Nanobody design against a Vulcanisaeta ACT domain

The surface this nanobody covers combines the largely hydrophobic edge of a β-sheet with neighbouring helices bearing leucines and charged side chains. It belongs to an amino acid-binding ACT domain protein from Vulcanisaeta. Every structure here is predicted, and every binding outcome is inferred from those predictions, not measured.

Target sequence: MSTGANFLRMIEDMQRLFTKLYDLAMTIQGGVFIIHVAIPNEPGTLGRVLTTIEAATGLNLLLAYAYGWPGEAIGYALLVYPAGNSDEMGKKLVEASKSAGAIILGAYKIENKML

Starting nanobody: QVQLQESGGGLVQAGGSLRLSCTTSGFTFGSGGVSWFRQAPGEEREFVGAIIEFGGRTYYADSVKGRFTISRDNAKNTFYLQMNSLKTEDTAVYYCAAQDIFVSDPSSESNYDYWGQGTQVTVSS

Numbering runs sequentially along each chain, not by an antibody scheme. Initially, the binder's CDR3 loop lies along the target strand at Leu62 to Ala64 and reaches helical Arg16 and Lys20, while CDR2 meets target Leu50 and Leu61. Each design applies swaps to the baseline, the best nanobody so far, and they carry forward only where stated.

1. Problem: What does Gly32→Leu + Gln99→Met do? Solution: Expected binding is about unchanged, so the baseline stays. In CDR1, Leu32 reaches target Leu46 and Leu50, where glycine had no lasting contact, while Met99 in CDR3 grazes target Lys20. The binder shifts, gaining other CDR1 contacts but losing some CDR3 packing against target Leu62 and Leu63. These changes may cancel out.

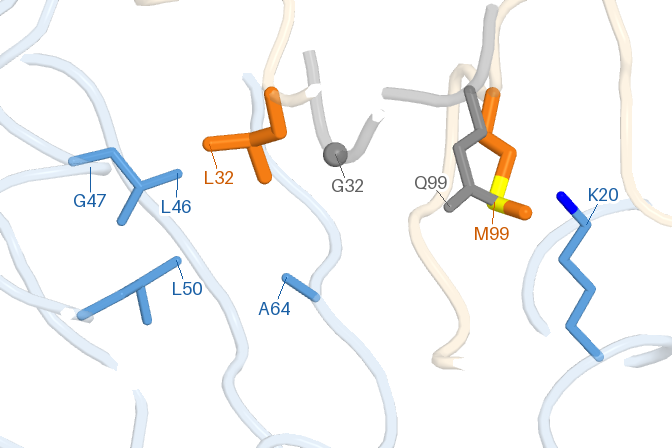
Gly32→Leu + Gln99→Met near target Lys20, Leu46 and Leu50, with the old binder overlaid on the new pose, old side chains gray, new ones orange and target residues blue. In every panel, a dashed line is a polar contact in that particular model; only those that persist from model to model count as bonds in the text.

2. Problem: How does Gly32→Thr + Pro106→Ile fare? Solution: It is expected to hurt badly, and no reliable complex emerges. Neither original residue steadily touches the target, so contacts offer no explanation. Replacing glycine and proline might disturb the shapes of CDR1 and CDR3.

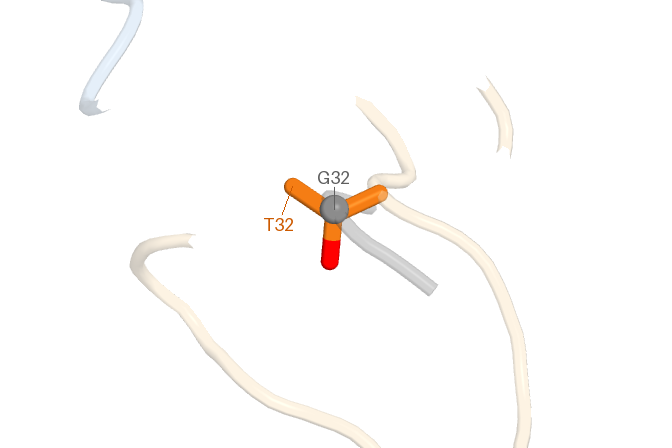
Gly32→Thr, overlaid on the baseline pose.

3. Problem: What follows from Phe54→Thr + Asp100→Glu? Solution: This is expected to be a far weaker binder, with no dependable placement. In the baseline, Phe54 of CDR2 rests on target Leu50 and Leu61, and Asp100 of CDR3 forms a salt bridge with target Arg16. Threonine offers less hydrophobic surface, while glutamate keeps the charge but extends it. Either could be responsible.

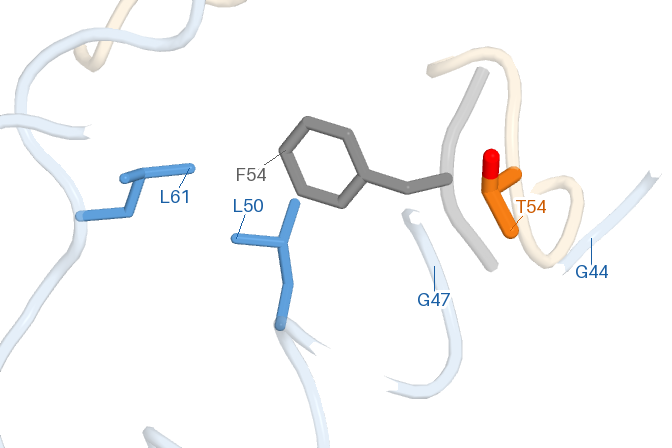
Phe54→Thr on the baseline pose, near target Gly47, Leu50 and Leu61.

4. Problem: What is the effect of Asp105→Asn + Asn111→Thr in CDR3? Solution: The pair is expected to hurt. Position 105 loses its charge and still has no steady partner, and Thr111 brushes target Lys20 just as asparagine does. The contacts leave the decline unexplained.

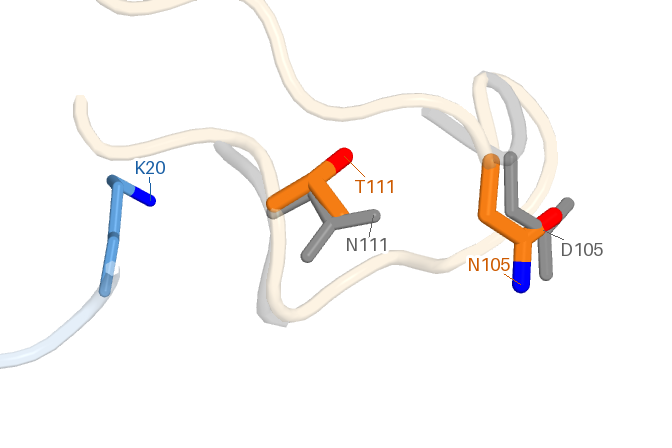
Asp105→Asn + Asn111→Thr, with target Lys20.

5. Problem: How does Gly26→Ala + Asn111→Gln compare with the baseline? Solution: A weaker binder is expected. Position 26 in CDR1 loses a glancing contact with target Arg9, while position 111 goes from brushing target Lys20 to hydrogen bonding with it through the backbone. These small changes do not clearly account for the result.

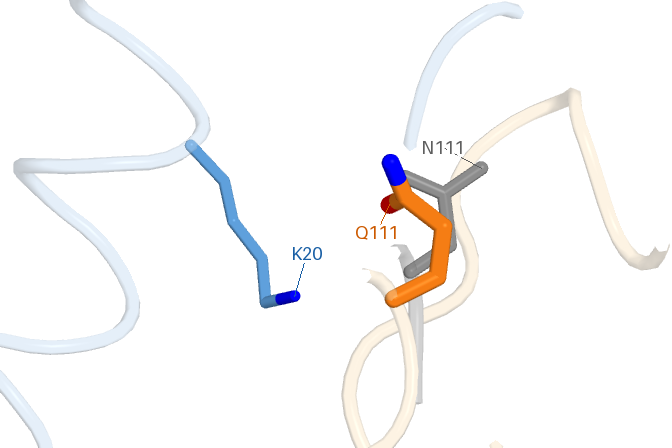
Asn111→Gln beside target Lys20.

6. Problem: What happens with Phe54→Trp + Pro106→Val? Solution: The swaps are expected to help, and both enter the baseline. Trp54 keeps phenylalanine's contacts with target Leu50 and Leu61 and also reaches Gly47. Its larger ring plausibly covers more of this hydrophobic patch. Val106, like proline, has no steady contact, though it could contribute indirectly.

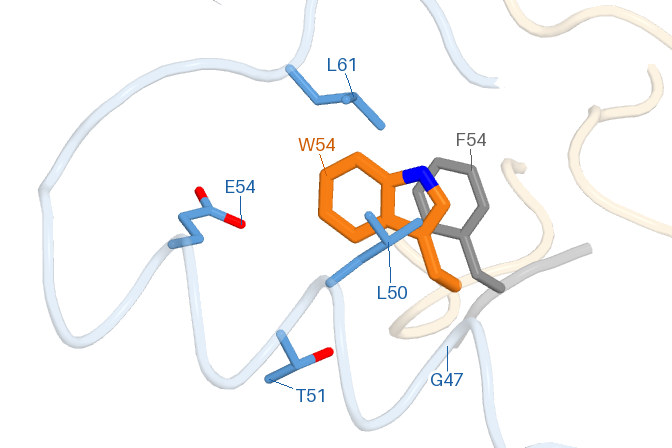
Phe54→Trp among target Gly47, Leu50, Thr51 and Leu61.

7. Problem: Does Phe102→His + Asp113→Ser change the prediction? Solution: It is expected to hurt greatly, leaving the binder's position uncertain. In CDR3, Phe102 lies against target Leu61, Leu63 and Ala64, and Asp113 forms salt bridges with target Arg16 and Lys20. A more polar ring and the missing negative charge could each be costly.

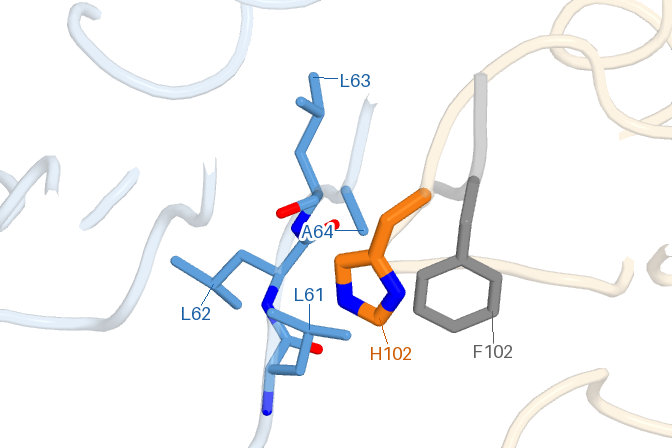
Phe102→His on the baseline pose, along target Leu61 to Ala64.

8. Problem: What about Phe29→His + Ile101→Glu? Solution: The design is expected to be a much weaker binder and cannot be placed reliably. Phe29 in CDR1 normally touches target Ala66, while Ile101 in CDR3 nestles among target Arg16, Leu17, Lys20, Leu63 and Tyr65. Burying a carboxylate there is probably unfavorable despite the nearby positive charges, although His29 may share the blame.

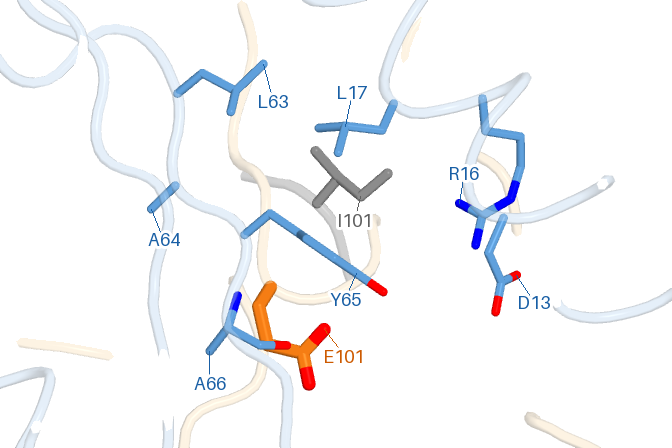
Ile101→Glu on the baseline pose, near target Arg16, Leu17, Leu63 and Tyr65.

9. Problem: Where does Ser31→Gly + Gly55→Ser lead? Solution: This is expected to be a stronger binder and becomes the baseline. In CDR1, Gly31 gives up serine's packing and hydrogen bond with target Ala64, and position 55 in CDR2 remains without a steady contact. Binder Phe29 gains target Leu46, while binder Tyr114 loses its hydrogen bond to target Arg16. Contacts alone do not explain the gain, which may involve loop geometry.

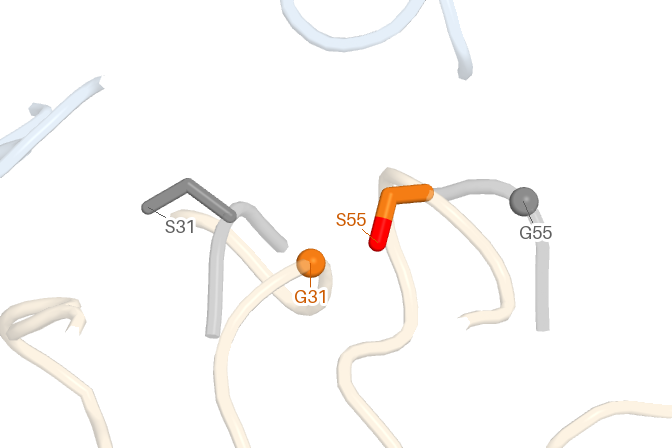
Ser31→Gly + Gly55→Ser, with the old binder overlaid on the new pose.

10. Problem: What does Phe102→Ser + Asn111→Gly do? Solution: It is expected to hurt severely, with no trustworthy complex. Serine removes the ring covering target Leu61, Leu63 and Ala64. Glycine could keep Asn111's backbone hydrogen bond to target Lys20 but may loosen CDR3.

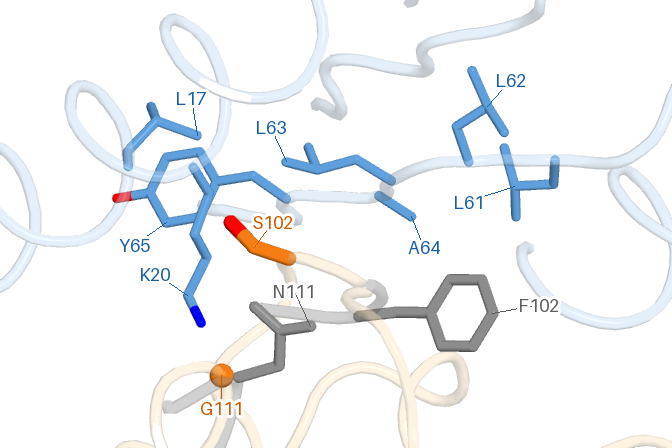
Phe102→Ser + Asn111→Gly on the baseline pose, with target Lys20 and Leu61 to Tyr65.

11. Problem: How does Phe102→Ser + Ser104→Asp fare? Solution: A far weaker binder is expected, again without a settled placement. Ser104 in CDR3 touches target Leu62 and pairs with its backbone, so aspartate would put a charge beside a leucine. The recurrence of Ser102 points to the missing ring, though neither design isolates it.

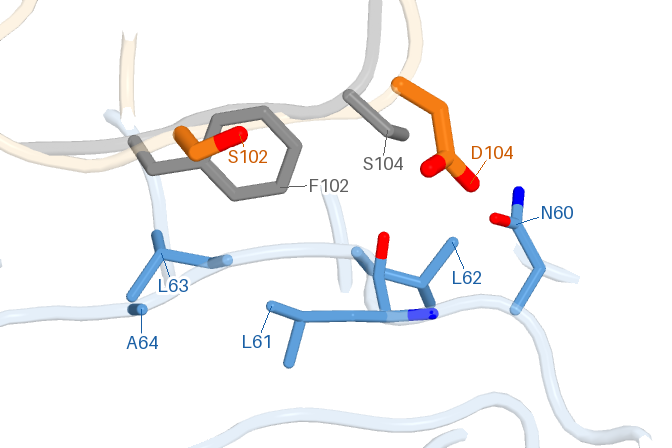
Phe102→Ser + Ser104→Asp on the baseline pose, along target Asn60 to Ala64.

12. Problem: What results from Gly33→Leu + Trp54→Phe? Solution: Together they are expected to hurt greatly. Phe54 retains tryptophan's contacts with target Leu50 and Leu61, and position 33 in CDR1 still has no steady partner. Binder Phe29 loses target Leu46, while binder Tyr114 regains its bond to target Arg16. Such modest changes hardly explain the drop; leucine might crowd the binder's own loops.

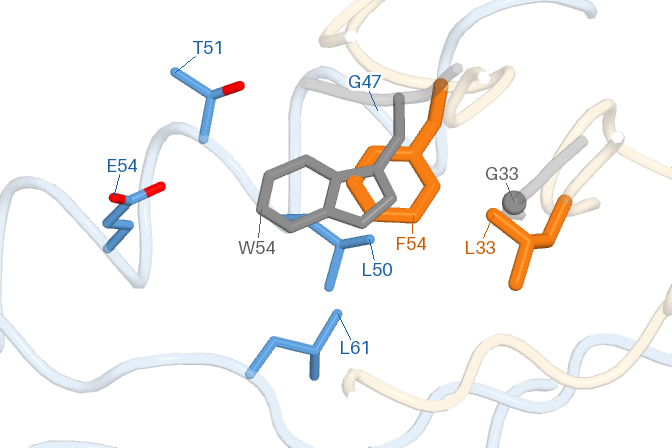
Gly33→Leu + Trp54→Phe, with target Gly47, Leu50, Thr51 and Leu61.

13. Problem: What is the effect of Phe102→Tyr + Asn111→Thr? Solution: The pair is expected to help and joins the baseline. Tyr102 preserves the packing against target Leu61, Leu63 and Ala64 and the backbone pairing with Ala64. Thr111 keeps the backbone hydrogen bond to target Lys20. Binder Ile101 and Tyr114 gain hydrogen bonds to target Lys20 and Arg16, respectively, suggesting a better-seated CDR3. Neither swap can be credited alone.

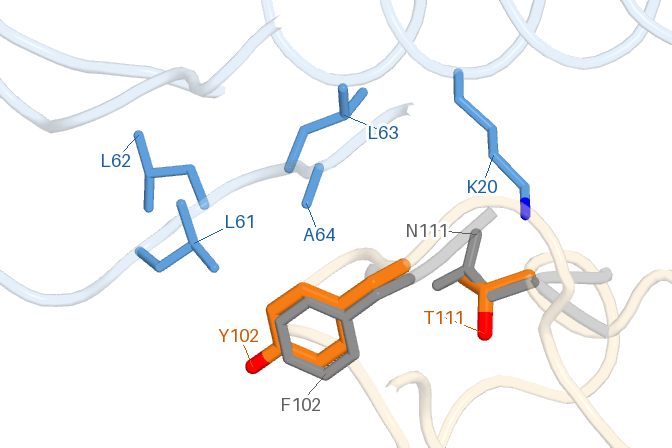
Phe102→Tyr + Asn111→Thr, with target Lys20 and Leu61 to Ala64.

14. Problem: What happens with Ile101→Tyr + Asp113→Trp? Solution: This is expected to be a much weaker binder, with no reliable arrangement. Tyrosine may be too bulky for isoleucine's niche between the target's helix and strand, and tryptophan cannot replace the salt bridges to target Arg16 and Lys20.

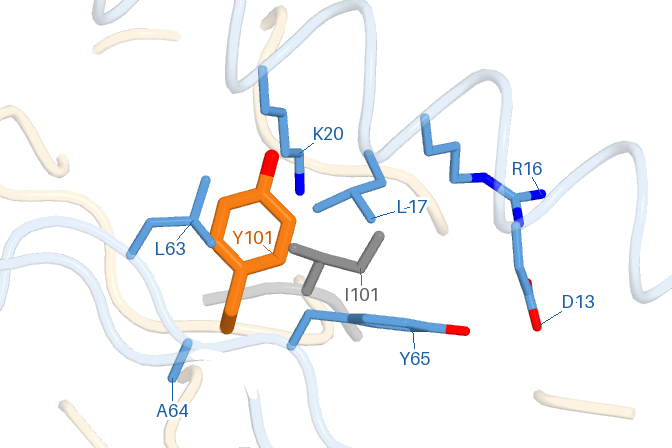
Ile101→Tyr on the baseline pose, near target Arg16, Leu17, Lys20 and Tyr65.

15. Problem: What about Ile101→Lys + Val103→Ile? Solution: These swaps are expected to hurt badly, and the binder's placement becomes uncertain. Lysine would bring positive charge into a partly hydrophobic site beside target Arg16 and Lys20. Enlarging Val103, which rests against target Lys20 and Leu63, might add crowding.

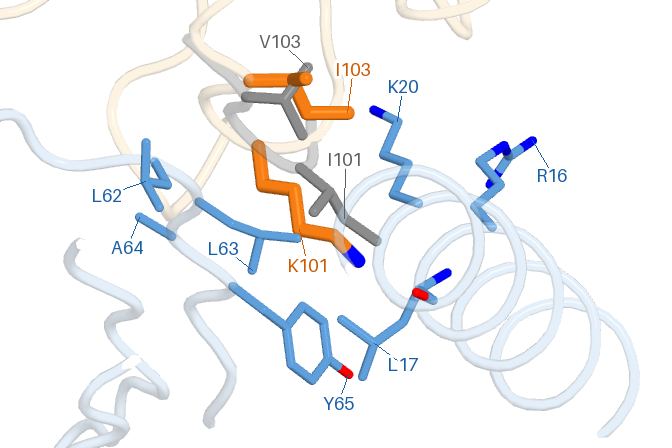
Ile101→Lys + Val103→Ile on the baseline pose, near target Arg16, Lys20 and Leu63.

16. Problem: How does Trp54→Phe + Tyr102→Phe compare? Solution: It is expected to be a weaker binder. Phe54 holds target Leu50 and Leu61 but loses Thr51, while position 102 keeps its contacts. Reduced coverage by CDR2 is a plausible cause, though tyrosine's hydroxyl may matter too. The steeper drop in design 12 suggests that Leu33 carries its own cost.

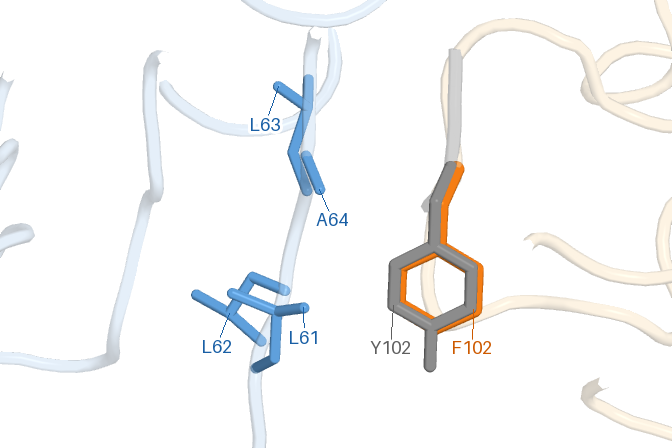
Tyr102→Phe along target Leu61 to Ala64.

17. Problem: What follows from Thr28→Tyr + Trp54→Val? Solution: The combination is expected to hurt greatly. Position 28 in CDR1 only grazes target Arg9 either way. Val54 touches target Leu46 and Leu50 but gives up Thr51 and Leu61, and binder Ile101 loses its hydrogen bond to target Lys20. New links from binder Gly30 to target Ala66 and binder Asp100 to target Arg16 apparently cannot compensate. Valine may be too short to span the patch.

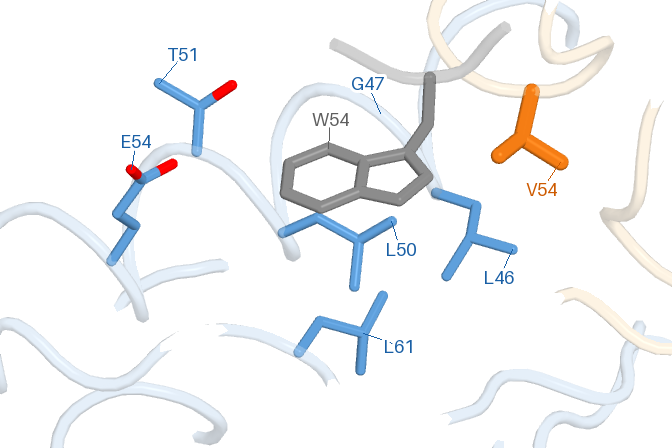
Trp54→Val among target Leu46, Leu50, Thr51 and Leu61.

The best overall is design 13, which is expected to be a far stronger binder than the starting nanobody. It carries Ser31→Gly + Phe54→Trp + Gly55→Ser + Phe102→Tyr + Pro106→Val + Asn111→Thr.

Final nanobody: QVQLQESGGGLVQAGGSLRLSCTTSGFTFGGGGVSWFRQAPGEEREFVGAIIEWSGRTYYADSVKGRFTISRDNAKNTFYLQMNSLKTEDTAVYYCAAQDIYVSDVSSESTYDYWGQGTQVTVSS

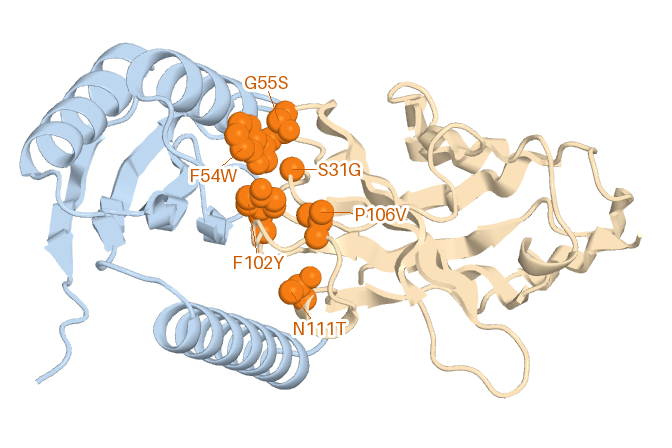
The final complex, with the target pale blue, the binder pale orange and side chains that differ from the start as orange spheres.

For this target, the predictions favor a CDR3 that pairs with the sheet edge, through the backbones of binder positions 102 and 104 against target Ala64 and Leu62. They favor a hydrophobic aromatic ring at binder position 102, tyrosine in the best design, flanked by aliphatic Ile101 and Val103. In CDR2, a large aromatic such as Trp54 suits the patch around target Leu50 and Leu61. Complementary charges complete the modelled interface: binder Asp113 with target Arg16 and Lys20, binder Asp100 with target Arg9, and binder Arg57 with target Glu54.

The predictions disfavor binders with charge or extra bulk at 101, serine or histidine at 102, small side chains at 54, or no acid at 113. Loop positions without steady contacts, such as 33, also deserve care. Because the swaps come in pairs, each preference for a single position remains an inference.